Student: The target is the flagellar protein FliS from Rosistilla, or possibly one domain of it: MDYRRAVNDVMETEVLTASPAKLRRMTVEFALRNVNQAIEQAAANGAVRVNEATINLRDGLTELLSGIRPSEETLPHQVADMYVFLLQWLTAAEADGDREKLIDIQRVLEIELDTWNQVVMSTLSDSNPPRSFDSDEGSADSICFDA

The starting minibinder is: SKEERKAHLKRIAKTLAEQYKVLLKIALGDDDEDEEEEEAKKKKEEEWGEAGAFYIVAVLAEEDSDLTEEEKDAIVDIFDEAFEEAVEELEEED

Structure prediction before any mutation:
Amino acid sequence: MDYRRAVNDVMETEVLTASPAKLRRMTVEFALRNVNQAIEQAAANGAVRVNEATINLRDGLTELLSGIRPSEETLPHQVADMYVFLLQWLTAAEADGDREKLIDIQRVLEIELDTWNQVVMSTLSDSNPPRSFDSDEGSADSICFDA
Amino acid sequence: SKEERKAHLKRIAKTLAEQYKVLLKIALGDDDEDEEEEEAKKKKEEEWGEAGAFYIVAVLAEEDSDLTEEEKDAIVDIFDEAFEEAVEELEEED
């Protein structure tokens, strides 16, 4: 198993440079990939079943829930209830074998990803120094046109 | 630019309002207009509307410390309006 080396390299680099919004987006992307996979597997199996995809989805939703409950007291508990609801909905999908409940979760996560993509856009992701050199060094797109 | 920044923040607020609309539709279901579910529906609408307004401000403030209080108020107003419209759409679908 060589995935650890590749994952280690990517995770360490992105964590060192990632804003809070980018970190949350990564978790939403992880959850979304796994719900997509669970939906495909449920279609193939004829029913939702507990498997690696649904376990990973649960882990992703749990991580998102943990991020809402920081030590800050100003964040309303009702936002945490959203992810608690999604976790309960996943459990119901597994119990009933109901693929439509997974599709419900997918819809919510797709919109949340869109939210975080917009938050991470250049206007709001200026937490890094705004230098074209950073884009040039970190992106292959710059190589073809200019320094 | 300030105009691009305002449009960007407006889109974020509307996107989050749509997320909460979808959550409400799932949580409330398509069940009949039972009186008990009507009261639960109203409670969810109020709770998640307030939670969404706090969430967008808290998240944006943590990501972008340059947000002015005027911008924060504007984002909340946009979210509240979009969410209220979304709730009306759910009631019409039912």
């Amino acid at each position: 198993m060589d995935y650890r080396r590749a994952v280690n390299d990517v995770m360490e680099t992105e964590v060192l440079t990632a804003s809070p919004a980018k970190l949350r987006r990564m978790t939403v992307e992880f959850a979304l990939r796994n719900v997509n996979q669970a939906i495909e597997q449920a279609a193939a199996n004829g029913a939702v079943r507990v498997n690696e995809a649904t376990i990973n989805l649960r882990d992703g939703l749990t991580e998102l829930l943990s991020g809402i409950r920081p030590s800050e007291e100003t964040l309303p508990h009702q936002v945490a209830d959203m992810y608690v609801f999604l976790l309960q909905w996943l459990t119901a999908a597994e119990a009933d074998g109901d693929r439509e409940k997974l599709i419900d979760i997918q819809r919510v996560l797709e919109i949340e990803l869109d939210t975080w993509n917009q938050v991470v856009m250049s206007t709001l992701s200026d937490s890094n120094p705004p230098r074209s050199f950073d884009s040039d060094e970190g992106s292959a797109d710059s190589i073809c046109f200019d320094a | 630019s300030k105009e691009e920044r305002k449009a960007h923040l407006k889109r974020i607020a509307k996107t989050l309002a749509e997320q909460y609309k979808v959550l409400l539709k799932i949580a409330l279901g398509d069940d009949d207009e039972d009186e008990e579910e009507e009261e639960a529906k109203k409670k969810k609408e109020e709770e998640w509307g307030e939670a969404g307004a706090f969430y967008i401000v808290a998240v944006l403030a943590e990501e972008d410390s340059d947000l002015t209080e005027e911008e924060k108020d504007a984002i909340v107003d946009i979210f509240d309006e979009a969410f209220e419209e979304a709730v009306e759409e759910l009631e019409e679908e039912d």

Where does it sit?

Tutor: On a helical surface where the target's hydrophobic Val79, Met82, Phe85, Val108, Ile111 and Trp116 lie among polar residues such as Arg24, Glu112 and Gln118. The binder meets it with helices 1 and 2. Every structure and binding outcome here comes from computation rather than experiment. Each new design is compared with the best so far, the working design.

Student: Hypothetically, would R11H, T15S and V59W make binding worse or better? In helix 1, Arg11 grazes target Gln118, while Thr15 hydrogen-bonds to it and touches target Asp114 and Thr115. In helix 2, Val59 meets target Trp116.

Tutor: Worse, by prediction. His11 and Ser15 hydrogen-bond to target Asp114, and Trp59 reaches further across the target, but binder positions 8 and 15 lose their bonds to Gln118. Those losses may outweigh the gains.

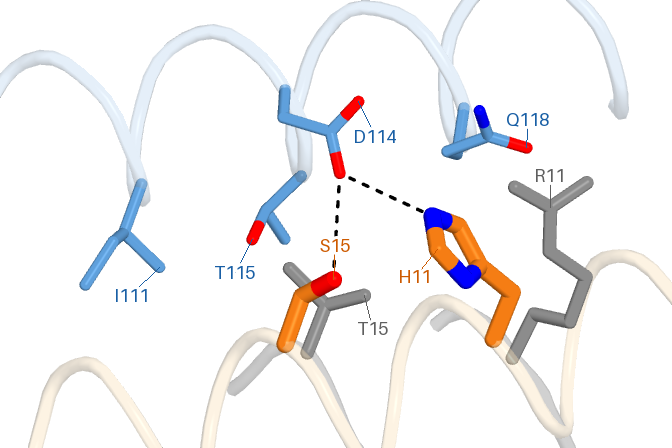
T15S and R11H near target Asp114, Thr115 and Gln118, with old side chains gray, new ones orange and target residues blue. Here and below, any dashes link polar atoms that lie close in one sampled model; the text goes by what most predictions agree on, which may be fewer bonds.

Student: Do R11K and E46D reduce the hold on the target? Arg11 brushes target Gln118, and Glu46 in helix 2 has no lasting contact.

Tutor: No, the predicted hold is about the same. Both keep their charge and stay peripheral, which probably explains it. Neither is adopted.

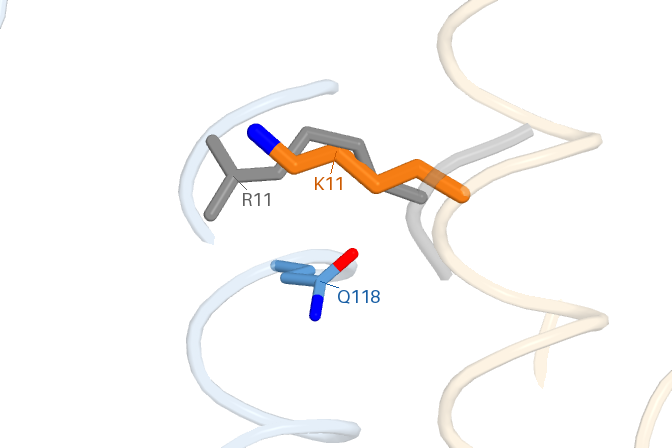
R11K beside target Gln118.

Student: Is H8Y with R11H an upgrade? His8 in helix 1 hydrogen-bonds to the backbone of target Gln118, the residue Arg11 skims.

Tutor: No, a large predicted downgrade, with no reliable placement on the target. Tyrosine may not fit where histidine does, but its effect isn't isolated.

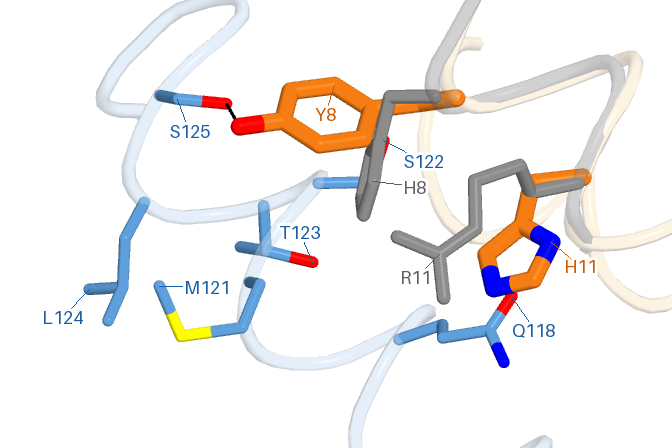
H8Y and R11H near target Gln118, Met121 and Ser122.

Student: Would Q19H and E63D make binding worse or better? Gln19 in helix 1 lies against target Val108 and Ile111 and hydrogen-bonds to Glu112. Glu63 in helix 2 hydrogen-bonds to target Ser19 and Ala21.

Tutor: Far worse, in the prediction. No trustworthy arrangement emerges, so it is only a guess that a rigid ring suits position 19 poorly.

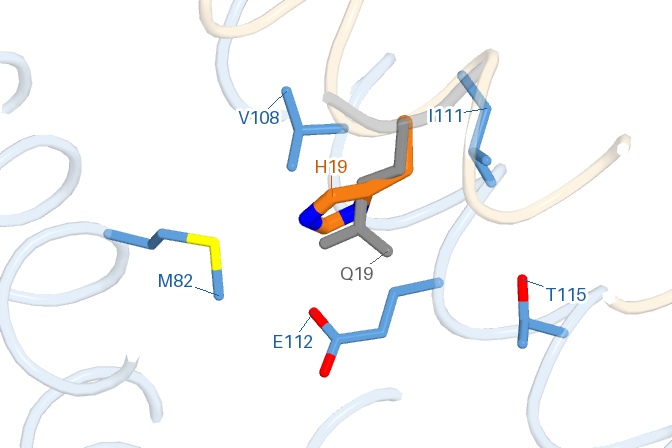
Q19H among target Val108, Ile111 and Glu112.

Student: Do E50D, A51I and L60Y, all in helix 2, loosen the hold? Glu50 grazes target Gln78, Ala51 meets target Gln78 and Val79, and Leu60 touches target Val119.

Tutor: Yes, the predicted hold drops sharply, and the binder's position becomes uncertain. The larger residues at 51 and 60 might crowd the interface.

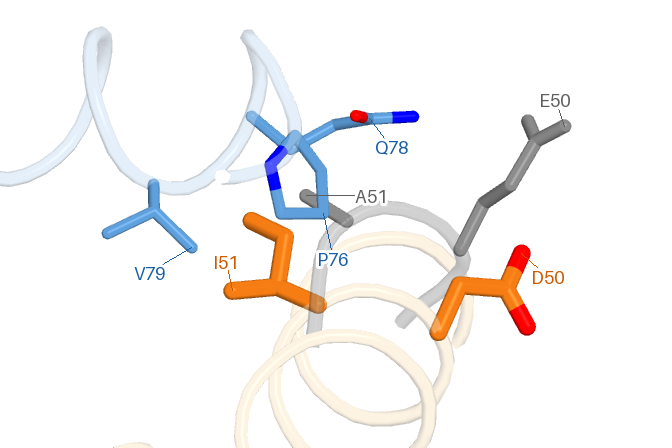
A51I and E50D near target Pro76, Gln78 and Val79.

Student: Are Q19A, L23K and E50L an upgrade? Gln19 bonds to target Glu112, Glu50 skims target Gln78, and Leu23 in helix 1 nestles among target Met82, Phe85, Leu86 and Val108.

Tutor: No, a steep computed downgrade, without a dependable complex. Putting charged lysine into a hydrophobic patch is a plausible cause, though shortening Gln19 could contribute.

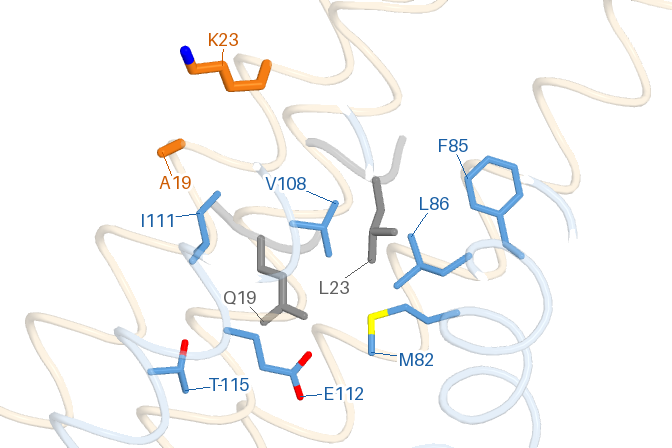
Q19A and L23K overlaid on the earlier pose, near target Met82, Phe85 and Glu112.

Student: Would Y55H and A58Y in helix 2 make binding worse or better? Tyr55 rests on target Val79 and Trp116, and Ala58 just reaches target Leu75.

Tutor: Far better, as modelled, and this becomes the working design. His55 keeps the Val79 contact, while Tyr58 spreads across target Arg24, Leu75, Pro76 and Trp116. Its ring probably fills space that alanine leaves empty, perhaps helped by the smaller residue at 55.

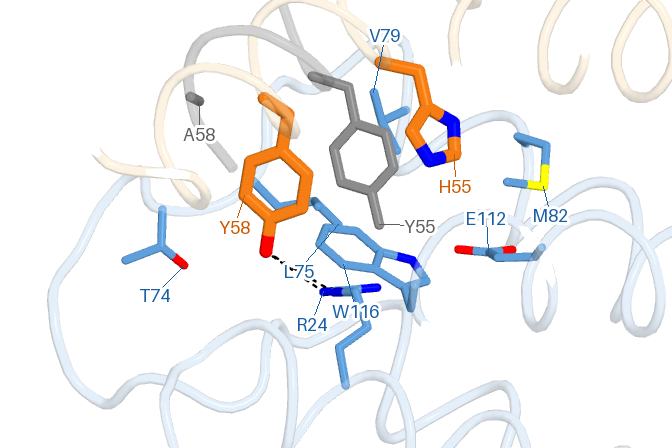
Y55H and A58Y near target Arg24, Leu75, Val79 and Trp116.

Student: Do R5D and F54P reduce the hold? Arg5 in helix 1 forms a salt bridge with target Asp126, and Phe54 in helix 2 covers target Pro76 and Gln78.

Tutor: Yes, the expected hold is greatly reduced. The binder sits differently, with Asp5 by target Trp89 and the like-charged Asp104, and Pro54 against target Asp114. Charge reversal and proline's tendency to break helices could both matter.

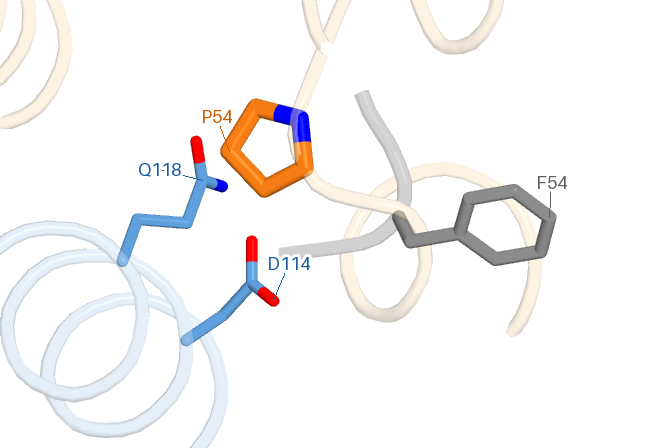
F54P near target Asp114 and Gln118, with the old binder overlaid on the new pose.

Student: Are L16F, Q19N and Y58L an upgrade? Leu16 in helix 1 grazes target Thr115, Gln19 meets target Val108, Ile111 and Glu112, and Tyr58's partners include target Arg24 and Trp116.

Tutor: No, a large predicted downgrade. The binder shifts, and although Phe16 meets Thr115 and Asn19 hydrogen-bonds to Glu112, Leu58 contacts only target Pro70. Losing the tyrosine's broad coverage is one likely cost.

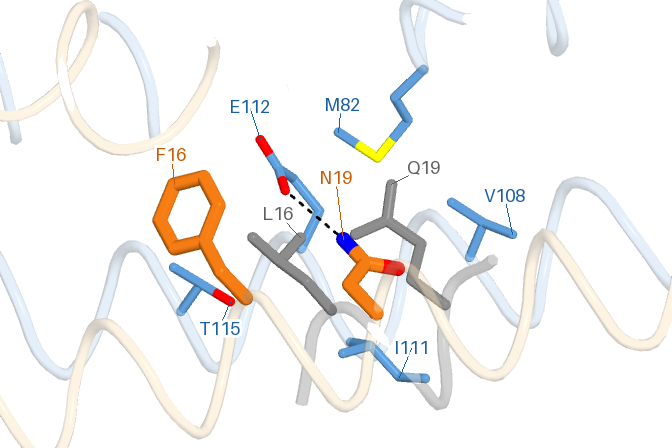
Q19N and L16F near target Met82, Glu112 and Thr115.

Student: Would R11K, H55F and Y58A make binding worse or better? Arg11 skims target Gln118, His55 touches target Val79, and Tyr58 covers the patch around target Trp116.

Tutor: Far worse, by prediction. Lys11 settles against Gln118 and Phe55 reaches target Arg24, Ile68, Val79 and Trp116, but Ala58 retains only target Leu75. A hydrophobic ring at 55 apparently cannot replace the His55 and Tyr58 pair.

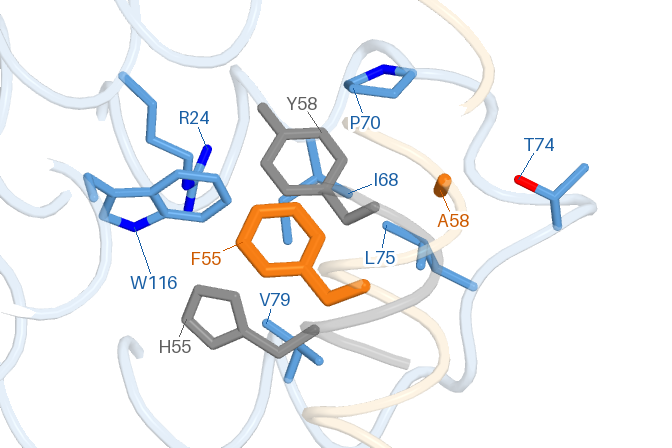
H55F and Y58A near target Arg24, Val79 and Trp116, with the old binder overlaid on the new pose.

Student: Do H8Q, F54A and E63D weaken the hold? In the working design, His8 touches target Ser122, Glu63 hydrogen-bonds to it, and Phe54 lies on target Pro76 and Gln78.

Tutor: No, the predicted hold becomes firmer, and all three join the working design. Gln8 and Ala54 make only glancing contact, and Asp63 makes none that lasts. Tyr58 gains target Val79, so helix 2 may settle better, but the contacts don't clearly explain the gain.

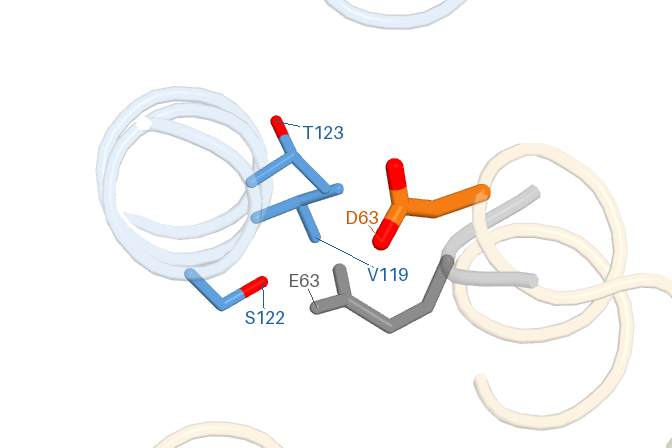
E63D near target Val119, Ser122 and Thr123.

Student: Are R11K, E50A and E62Q an upgrade? Arg11 and Glu50 brush target Gln118 and Gln78 respectively. Glu62 in helix 2 touches target Pro20 and Trp116 and forms a salt bridge with Arg24.

Tutor: No, more of a predicted sidegrade, so the working design stays. Lys11 leans on Gln118, Ala50 remains marginal, and Gln62 keeps only Trp116. The salt bridge seems dispensable.

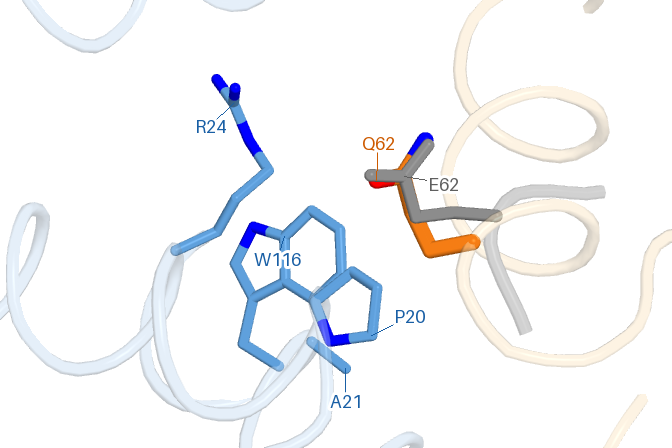
E62Q near target Pro20, Arg24 and Trp116.

Student: Would R11Q and E62D make binding worse or better? They replace the same arginine by target Gln118 and glutamate by target Arg24.

Tutor: Neither, as computed, and they aren't kept. Gln11 still grazes Gln118, and Asp62 touches only target Pro20, again suggesting that the salt bridge adds little.

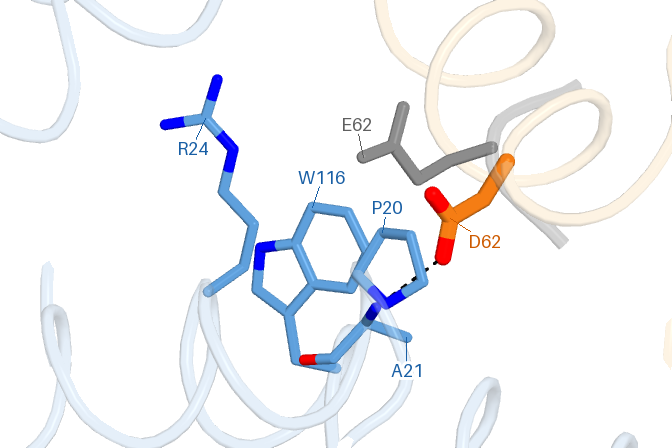
E62D near target Pro20, Arg24 and Trp116.

Student: Do Y20F and A51V reduce the hold? Tyr20 in helix 1 rests on target Met82, and Ala51 on target Gln78.

Tutor: No, the modelled hold is essentially unaffected, and the working design stands. Phe20 keeps Met82, so the hydroxyl looks unnecessary. Val51 meets target Asp81, while His55 trades target Val79 for Tyr83 and a hydrogen bond to Glu112, apparently an even exchange.

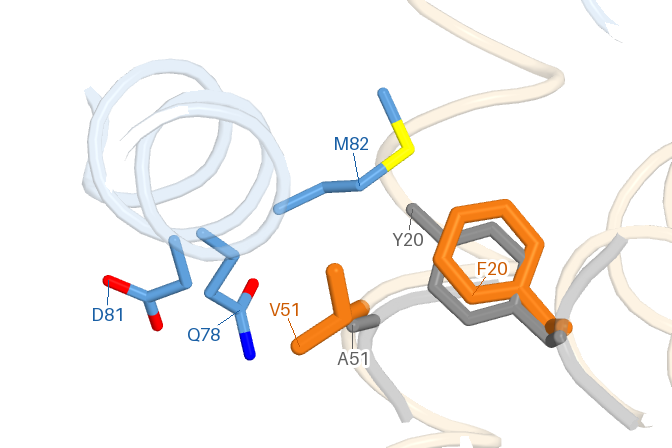
A51V and Y20F near target Gln78, Asp81 and Met82.

Student: Are R11M, L23R and V59T an upgrade? Arg11 skims target Gln118, Leu23 meets target Met82, Phe85 and Val108, and Val59 meets target Thr115, Trp116 and Val119.

Tutor: No, a severe predicted downgrade, and the binder cannot be placed reliably. As with lysine, charge at 23 probably suits its hydrophobic surroundings poorly, though polar Thr59 may also hurt.

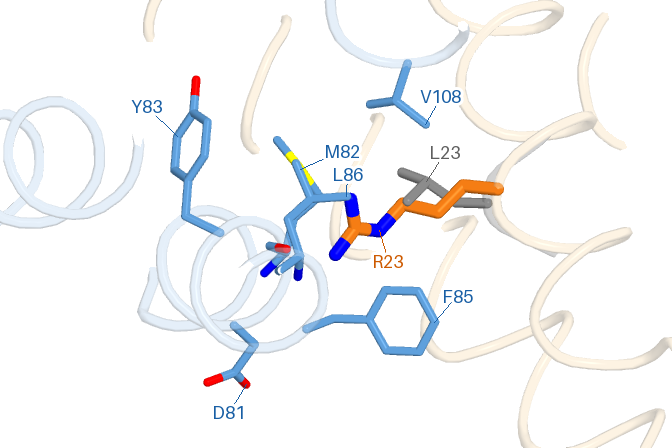
L23R overlaid on the earlier pose, near target Met82, Phe85 and Val108.

Student: Would Q19V, A51Q and Y58V make binding worse or better? Gln19 spans target Val108, Ile111 and Glu112, and Ala51 touches target Gln78. Tyr58 now hydrogen-bonds to target Arg24 and lies against Ile68, Val79 and Trp116.

Tutor: Far worse, by prediction. Gln51 adds target Asp81, but Val19 keeps only Ile111, and Val58 reaches just target Leu75 and Val79. Valine may be too short at either position.

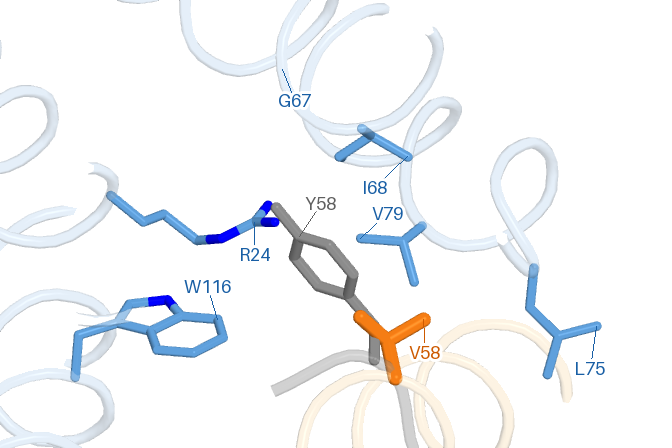
Y58V near target Arg24, Leu75, Val79 and Trp116.

Student: Do E18R, Q19L and A27G, all in helix 1, loosen the hold? Glu18 grazes target Ile111, Gln19 lies between target Val108, Ile111 and Glu112, and Ala27 touches target Phe85.

Tutor: Yes, the computed hold is much reduced. Arg18 stays marginal, and Leu19 keeps glutamine's partners and adds target Met82. Gly27 nearly loses Phe85, and binder Glu62 loses target Trp116. These modest changes explain little, but glycine may destabilize the helix, and leucine offers Glu112 no polar partner.

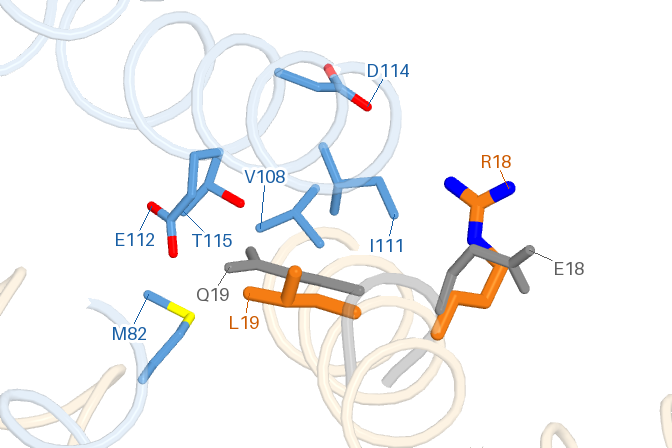
Q19L and E18R near target Met82, Ile111 and Glu112.

Student: Is Q19N with Y58R an upgrade? Gln19 sits by target Val108 and Glu112, and Tyr58 bonds to target Arg24 beside Trp116.

Tutor: No, a large predicted downgrade. Asn19 hydrogen-bonds to the Val108 backbone but loses Glu112, and Arg58 touches only target Ile68. Arginine lacks the aromatic ring and might be repelled by Arg24, though neither substitution is isolated.

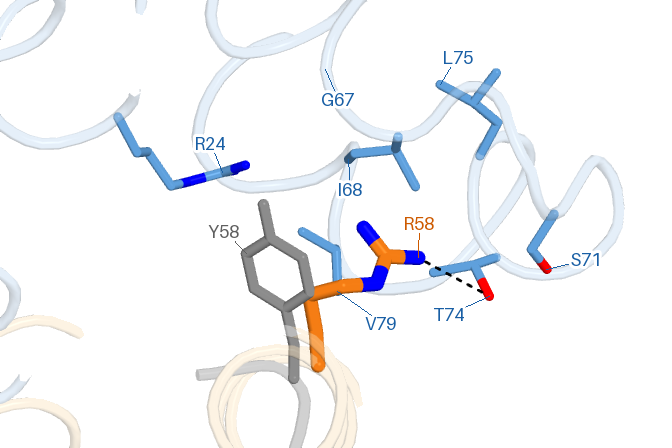
Y58R near target Arg24, Ile68 and Val79.

Student: Which design is best overall?

Tutor: The one carrying H8Q, F54A, Y55H, A58Y and E63D. It is predicted to bind far better than the start, with a confidently modelled interface: SKEERKAQLKRIAKTLAEQYKVLLKIALGDDDEDEEEEEAKKKKEEEWGEAGAAHIVYVLAEDDSDLTEEEKDAIVDIFDEAFEEAVEELEEED

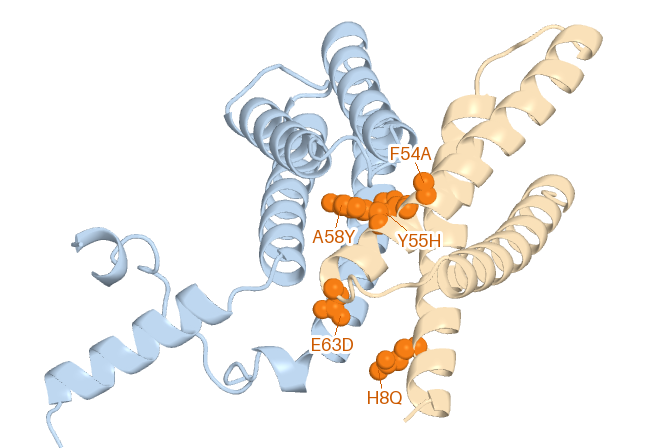
The whole final complex, with the target pale blue, the binder pale orange and side chains that differ from the start as orange spheres.

Student: What does this target want from a binder?

Tutor: On helix 1, the predictions favor hydrophobic side chains at 20, 22, 23, 26 and 27, covering target Met82, Phe85, Trp89, Val108 and Ile111. Beside them, they favor the long, polar Gln19 against target Glu112, and Thr15 hydrogen-bonded to target Gln118.

On helix 2, they favor His55 paired with Tyr58, whose ring covers target Ile68, Val79 and Trp116 and which hydrogen-bonds to Arg24. Binder Trp48 and Val59 extend the hydrophobic contact. Position 54 can be small, and 11, 50 and 62 tolerate some variation.

Designs with charge at 23, a replacement for Gln19 or Tyr58, or proline or glycine introduced into these helices all fare far worse. Those substitutions come with others, so individual blame is an inference, but the predictions favor avoiding them.